Biochemist: The target is bacterial V-type ATP synthase subunit F: MKIFCISDNIDTNIGLRLAGVDGIVVHEREEVLKAIEEARKDKELGILIITRKLAQLVPEVIDELKLSASLPLVVEIPDRHLKKDEDNDYITRYVRDSIGIKV

The starting binder is an antibody Fv: VH: QVQLVQSGAEVKKPGASVKVSCKASGYTFTTDFLHWVRQAPGQGLEWMGYIYPGGGITKYAQNFQDRVTMTRDTSISTAYMELSRLRSDDTAVYYCARLIGLLGRDDSDYWGQGTTVTVSS VL: DIVMSQSPSSLSASVGDRVTITCKSSQSLYSSLMKKQALAWYQQKPGKSPKLLIYWADKLKSGVPDRFSGSGSGTDFTLTISSLQPEDFATYYCQQYRPGYTFGQGTKLEIK

Backbone model:
Amino acid sequence: MKIFCISDNIDTNIGLRLAGVDGIVVHEREEVLKAIEEARKDKELGILIITRKLAQLVPEVIDELKLSASLPLVVEIPDRHLKKDEDNDYITRYVRDSIGIKV
Amino acid sequence: QVQLVQSGAEVKKPGASVKVSCKASGYTFTTDFLHWVRQAPGQGLEWMGYIYPGGGITKYAQNFQDRVTMTRDTSISTAYMELSRLRSDDTAVYYCARLIGLLGRDDSDYWGQGTTVTVSS
Amino acid sequence: DIVMSQSPSSLSASVGDRVTITCKSSQSLYSSLMKKQALAWYQQKPGKSPKLLIYWADKLKSGVPDRFSGSGSGTDFTLTISSLQPEDFATYYCQQYRPGYTFGQGTKLEIK
Repeated sequence: MKIFCISDNIDTNIGLRLAGVDGIVVHEREEVLKAIEEARKDKELGILIITRKLAQLVPEVIDELKLSASLPLVVEIPDRHLKKDEDNDYITRYVRDSIGIKV
Repeated sequence: QVQLVQSGAEVKKPGASVKVSCKASGYTFTTDFLHWVRQAPGQGLEWMGYIYPGGGITKYAQNFQDRVTMTRDTSISTAYMELSRLRSDDTAVYYCARLIGLLGRDDSDYWGQGTTVTVSS
Repeated sequence: DIVMSQSPSSLSASVGDRVTITCKSSQSLYSSLMKKQALAWYQQKPGKSPKLLIYWADKLKSGVPDRFSGSGSGTDFTLTISSLQPEDFATYYCQQYRPGYTFGQGTKLEIK
């Protein structure tokens, strides 16, 4: 299952890239909209991860994505920075628990 | 070509359960949502819920929430819909379907042939 | 849940007639993400599974004859058949796919 992350901070992006999750760092509403538009074009994308701060810039779009019976599944993650000593698996476990996919 | 082939007709008594299967072919089973829709004799279409086979994620229509279970077996590309505590008004044709979604990744619908379930005393 | 209401429940018409079927939703079906109306029309013949005719309110599915057309926005939608053919006598359903999935109660089109 292919995963892509839209985050507002470099530490989240680095942590996810170390876990093999591709992503982008953006800060403004128009950048978030572009990133979502590009992500939905990828027919292999199964999960779209977005930090809560960025989700709040595009609440109408996030709500529609979450209510759709269509891929990608949208997961909002906390706006915290990953510390150097946190396990790369933390975000993956968080995503798995948030959307109810059994491991 | 996409195909959805359902299990055969069932006759049940009130209070029993029924489990209808839907075998998918012609696409990657784990990559799209499967819906269950029923139609009572002479009535319209009633959406029951969906399953995402890749993760087993389900959503049920509120009227069915306490009686329906949707599952899948990815090793045989088969989805299942189980309806418990059957009543006579559960007599219907039950369809599995791939429906058009908001994101429009595939603009085609695909329906199973339907499974007639008759609930009679 | 969104309520979908079709009108009429049934109608009789002759081959060659123009018919119009309406569908009302309890909420707007406009998707701000897709900038389109999330409404579909289905045809169902007796003993057969439904088949998609129109999606996004006005987009004709490939292979569907162009005598079928859809229109509308927000909460009010219309299916039009410009010149009825014998194979068009069926039941027609509207269906919303934003938010969720809800069918109208159907419109039975019968030969006069």

Structural biologist: Every structure and binding outcome here is a computational prediction, not a measurement.

Biochemist: I'll number each chain sequentially, with H: and L: marking the antibody's heavy and light chains and target residues unprefixed. What happens with H:L102V and L:R98S?

Structural biologist: H:L102, in CDR-H3, rests against E64 and S68, and L:R98, in CDR-L3, forms a salt bridge with E64. The pair is predicted to impair binding, so the start remains the working design. No reliable binding arrangement emerges. Losing either the charge or leucine's reach could be responsible.

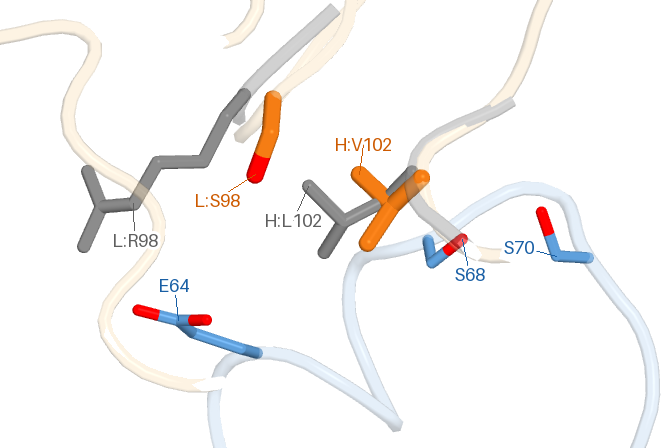
H:L102V and L:R98S overlaid on the starting pose, with old side chains gray, new ones orange, and target residues E64, S68 and S70 blue. Here and below, any dashes link polar atoms that lie close in one sampled model; the description keeps to bonds found in a majority of the models.

Biochemist: What about H:Y50F with H:L103V?

Structural biologist: H:Y50 touches A69, and H:L103 lies against L65 and S70. Predicted binding is about the same, and neither mutation is kept. The phenylalanine reaches L67, S68 and A69, while the shorter valine only grazes the target, so gains and losses may cancel.

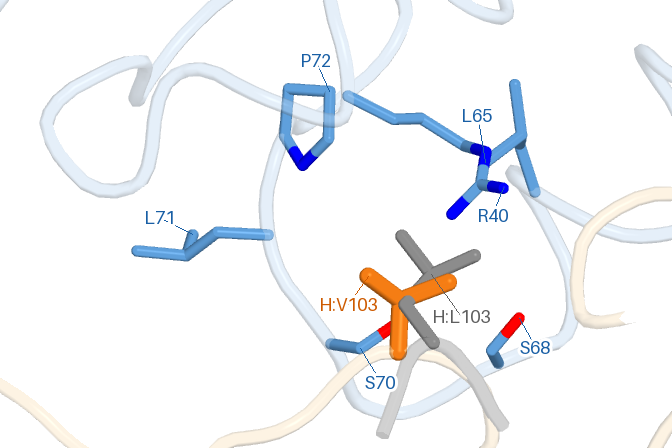
H:L103V near R40, L65, S70 and L71.

Biochemist: And H:T31N with H:Y52F?

Structural biologist: H:T31, in CDR-H1, brushes L71, while H:Y52, in CDR-H2, sits against M1, L71 and L73. This is expected to be a stronger binder and becomes the working design. The asparagine makes only glancing contact, the phenylalanine meets L71, L73 and I101, and H:F33 picks up L73. Such a greasy patch may prefer a ring without a hydroxyl, though either mutation could contribute.

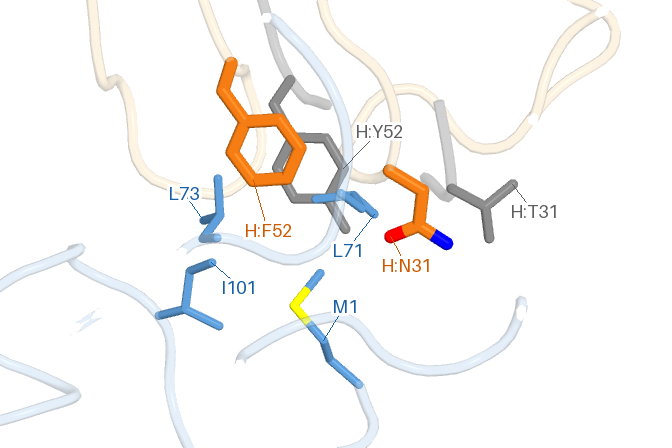
H:Y52F and H:T31N beside M1, L71, L73 and I101.

Biochemist: How do L:S32L and L:L33V fare in CDR-L1?

Structural biologist: Both old residues hydrogen-bond to E64 through their backbones, and L:L33 also contacts R40 and L65. Together the mutations are predicted to boost binding, so both carry forward. L:L32 keeps its backbone bond and adds contact with E60, while L:V33 loses its bond but nestles against E64 and L65. The extra surface covered at E60 may help.

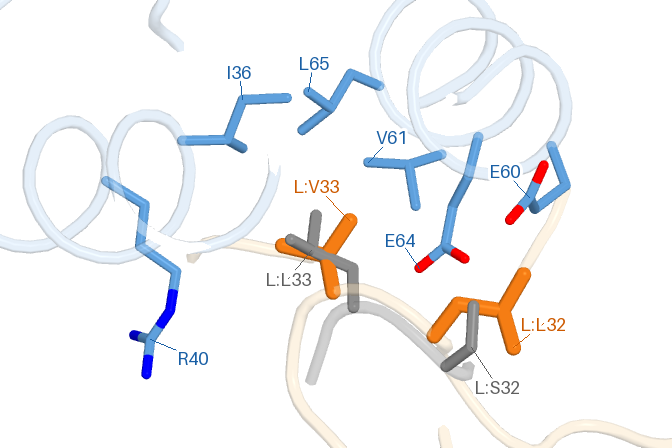
L:L33V and L:S32L with R40, E60, E64 and L65.

Biochemist: What comes of H:F52L plus H:R105E?

Structural biologist: H:F52 covers M1, L71, L73 and I101. H:R105, in CDR-H3, hydrogen-bonds to the backbone of D42, K43 and L45 and leans on K43 and L71. This design is expected to be a weaker binder and is dropped. The leucine retains only L73, and the glutamate forms a salt bridge with K43. That probably cannot repay the lost packing and hydrogen bonds, since glutamate cannot donate to backbone carbonyls as arginine does.

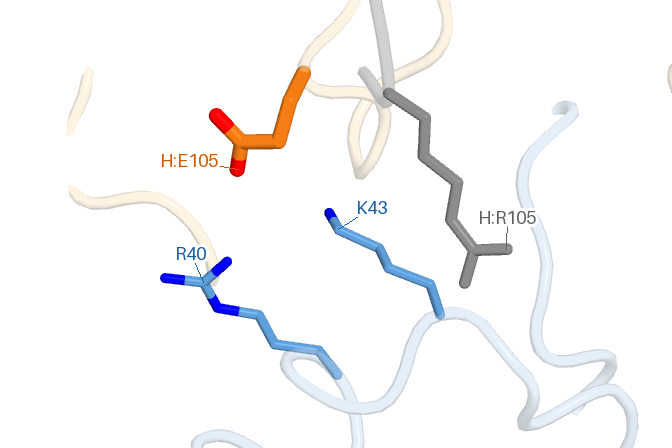
H:R105E near R40 and K43, with the earlier binder overlaid on the new pose.

Biochemist: And H:F52I with H:I57T, both in CDR-H2?

Structural biologist: H:F52 covers that same hydrophobic patch, and H:I57 touches I99. The pair is predicted to diminish binding sharply, so the working design stands. The antibody cannot be placed with confidence. Removing a broad ring and making its neighbor more polar plausibly leaves the patch poorly covered.

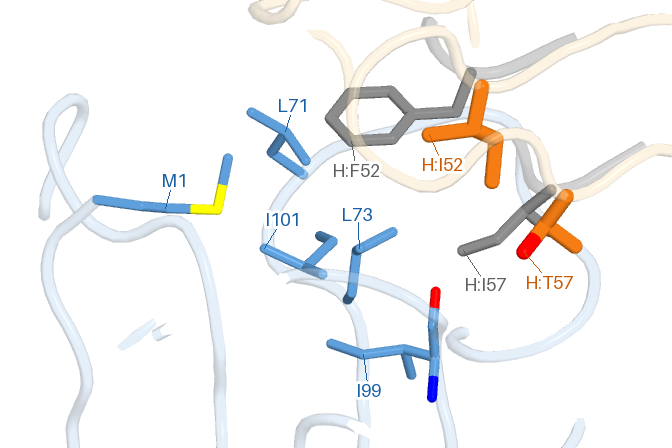
H:F52I and H:I57T overlaid on the earlier pose, with M1, L71, L73, I99 and I101.

Biochemist: What do H:F33L and H:G55A do?

Structural biologist: H:F33, in CDR-H1, lies across A69, S70, L71 and L73, while H:G55 skims I99, G100 and I101. They are predicted to improve binding, and both join the working design. The leucine keeps A69 through L71, and the alanine lightly brushes M1, I47 and I101. Elsewhere, H:F52 gains G46, and L:G100 forms a backbone-to-backbone hydrogen bond with L67. The whole interface may settle more snugly, though neither mutation can be credited alone.

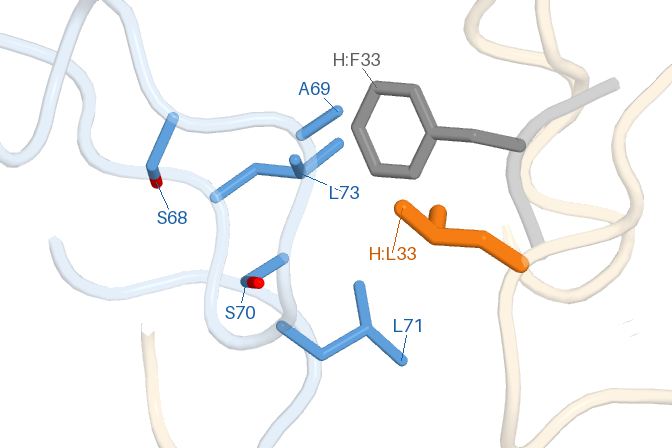
H:F33L alongside A69, S70, L71 and L73.

Biochemist: How about H:T30M with H:R105L?

Structural biologist: H:T30 hardly reaches M1, whereas H:R105 holds the backbone of D42, K43 and L45. This is expected to be a much weaker binder and is set aside. There is no dependable pose to inspect. Leucine's side chain cannot hydrogen-bond, so I suspect the loss of arginine, although the methionine may matter too.

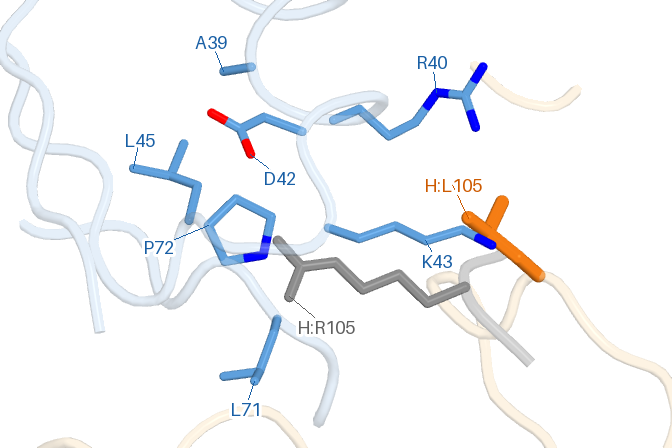
H:R105L overlaid on the earlier pose, near D42, K43, L45 and L71.

Biochemist: Back in CDR-L1, what about L:V33L and L:M34E?

Structural biologist: L:V33 touches L65 and, in the current model, bonds to E64 through its backbone. L:M34 lies along R40. The combination is predicted to impair binding and is not kept. The leucine contacts V61, E64 and L65, and the glutamate forms a salt bridge with R40, but H:L102 and H:L103 lose their backbone bonds to S70. An added charge pair may not be worth disturbing CDR-H3.

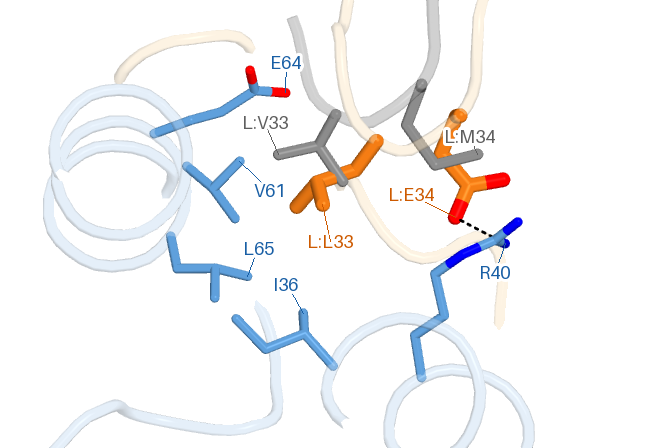
L:V33L and L:M34E with R40, V61, E64 and L65.

Biochemist: And if L:V33L comes with L:P99V?

Structural biologist: L:V33 has those same E64 and L65 contacts, and L:P99, in CDR-L3, rests on L67. This pairing is predicted to boost binding and becomes the working design. The restored leucine and the new valine keep the same partners, so the contacts don't explain the gain. The result does point to L:M34E as the likelier problem in the previous design.

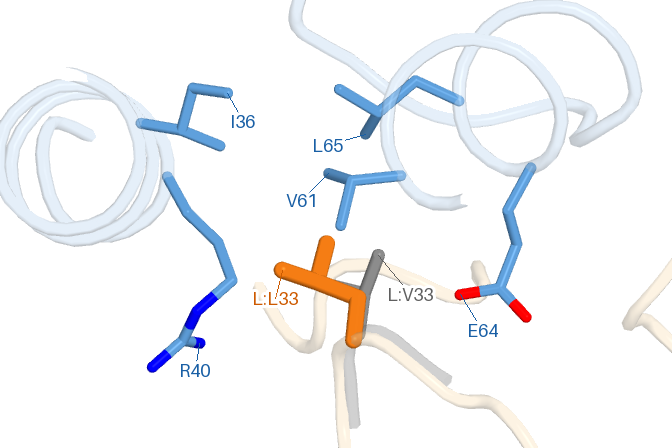
L:V33L among I36, R40, V61, E64 and L65.

Biochemist: What follows from H:L34M and H:L103T?

Structural biologist: H:L34 has no consistent contact with the target. H:L103 fits against R40, L65 and S70, with backbone hydrogen bonds to R40 and S70. Binding is predicted to stay much the same, so neither is adopted. The methionine remains out of contact. The threonine gives up L65 and the S70 bond but hydrogen-bonds to the L71 backbone, perhaps enough to compensate.

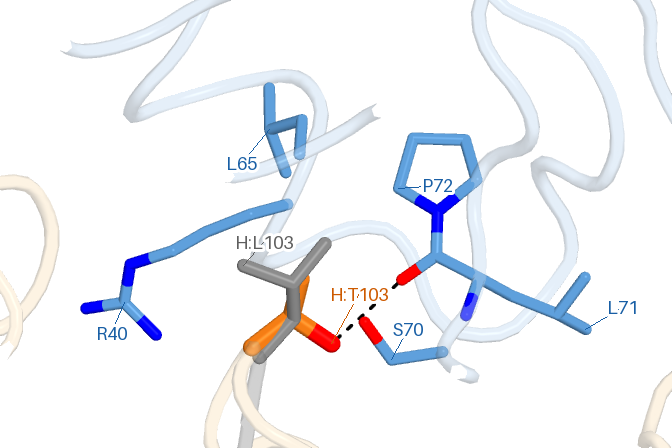
H:L103T beside R40, L65, S70 and L71.

Biochemist: And H:L103T with H:G101S?

Structural biologist: H:L103 starts as just described, and H:G101 only skirts A69 and S70. Again little change in binding is expected, and the working design stays. The serine touches S70 and the threonine repeats its bond to L71, while H:L102 loses its bond to S70. It looks like an even trade.

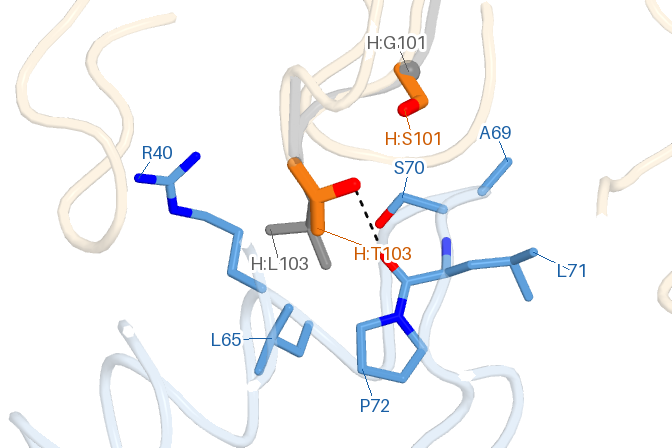
H:L103T and H:G101S with R40, L65, A69, S70 and L71.

Biochemist: What is the effect of H:H35F and H:Y50R?

Structural biologist: H:H35 just brushes A69, while H:Y50 presses on A69 and L73. These are predicted to diminish binding and are left behind. Both new residues make only faint contact, H:L33 loses A69, and H:L103 loses its bond to S70. A flexible, charged arginine probably suits this nonpolar spot less well than a ring.

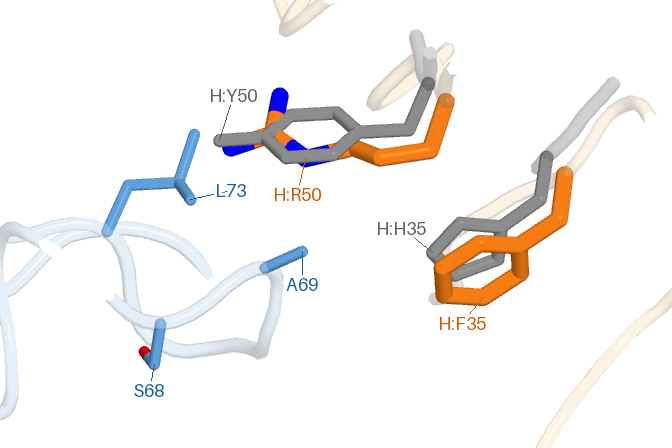
H:Y50R and H:H35F near S68, A69 and L73.

Biochemist: How does H:L33N with L:Y101S turn out?

Structural biologist: H:L33 spans A69, S70 and L71, and L:Y101 also meets A69. The design is expected to be a weaker binder and is not carried forward. The asparagine bonds to the A69 backbone and touches L71, but the serine makes no lasting contact, and H:L103 loses its S70 bond. One new hydrogen bond seems a poor substitute for enclosing the methyl group of A69.

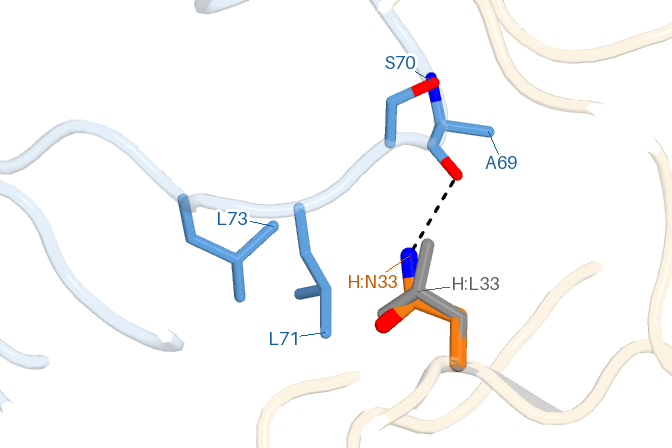
H:L33N with A69, S70, L71 and L73.

Biochemist: What about H:G101S with L:Y30F?

Structural biologist: H:G101 grazes A69 and S70, and L:Y30 grazes E64. Predicted binding is essentially unchanged, so neither is kept. The serine again touches S70, and the phenylalanine stays marginal. H:L103 loses its bond to R40 and H:R105 its bond to L71, possibly offsetting the added contact.

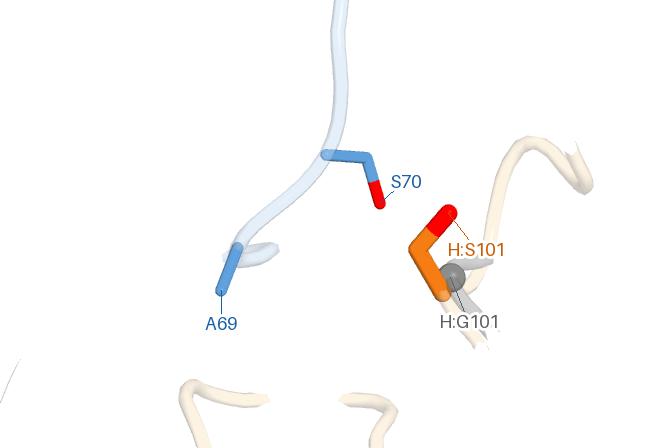
H:G101S next to A69 and S70.

Biochemist: Which design comes out best overall?

Structural biologist: The working design, which carries H:T31N, H:F33L, H:Y52F, H:G55A, L:S32L and L:P99V, with L:L33 back as it began. Its interface is confidently modelled, and it is expected to be a far stronger binder than the start: VH: QVQLVQSGAEVKKPGASVKVSCKASGYTFTNDLLHWVRQAPGQGLEWMGYIFPGAGITKYAQNFQDRVTMTRDTSISTAYMELSRLRSDDTAVYYCARLIGLLGRDDSDYWGQGTTVTVSS VL: DIVMSQSPSSLSASVGDRVTITCKSSQSLYSLLMKKQALAWYQQKPGKSPKLLIYWADKLKSGVPDRFSGSGSGTDFTLTISSLQPEDFATYYCQQYRVGYTFGQGTKLEIK

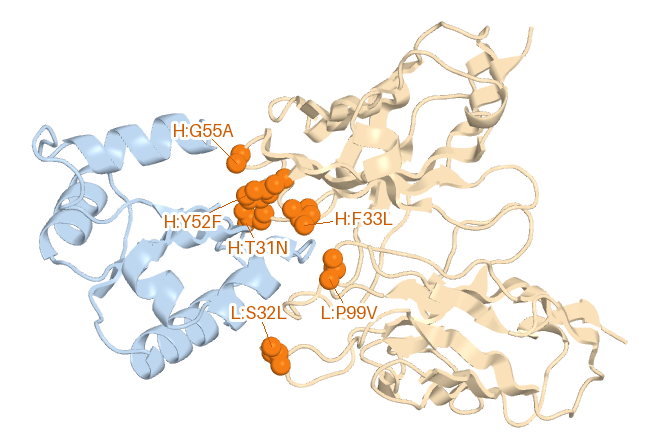
The final complex, with the target pale blue, the binder pale orange and side chains that differ from the start as orange spheres.

Biochemist: So what does this target want from a binder?

Structural biologist: The predictions favor largely nonpolar cover from L67 to L73 and over nearby M1, I99 and I101. That means rings at H:Y50, H:F52 and L:Y101, and aliphatic side chains at H:L33, H:A55, H:I57 and L:V99. They also favor hydrogen bonds: H:R105 donating to the backbone of D42, K43, L45 and L71, the backbones of H:L102 and H:L103 holding S70, and L:S31 through L:L33 engaging E64. Alongside these, L:L32, L:L33 and L:M34 lay hydrophobic side chains against E60, L65 and R40.

Because the mutations come in pairs, individual preferences are inferences. H:L103 appears to tolerate valine or threonine, and H:G101 serine. The predictions disfavor designs that replace H:R105, remove those rings, put polar residues at H:L33 or H:I57, or shorten H:L102 while removing the charge of L:R98. They also disfavor both designs that add a glutamate opposite R40 or K43, even though the salt bridges form.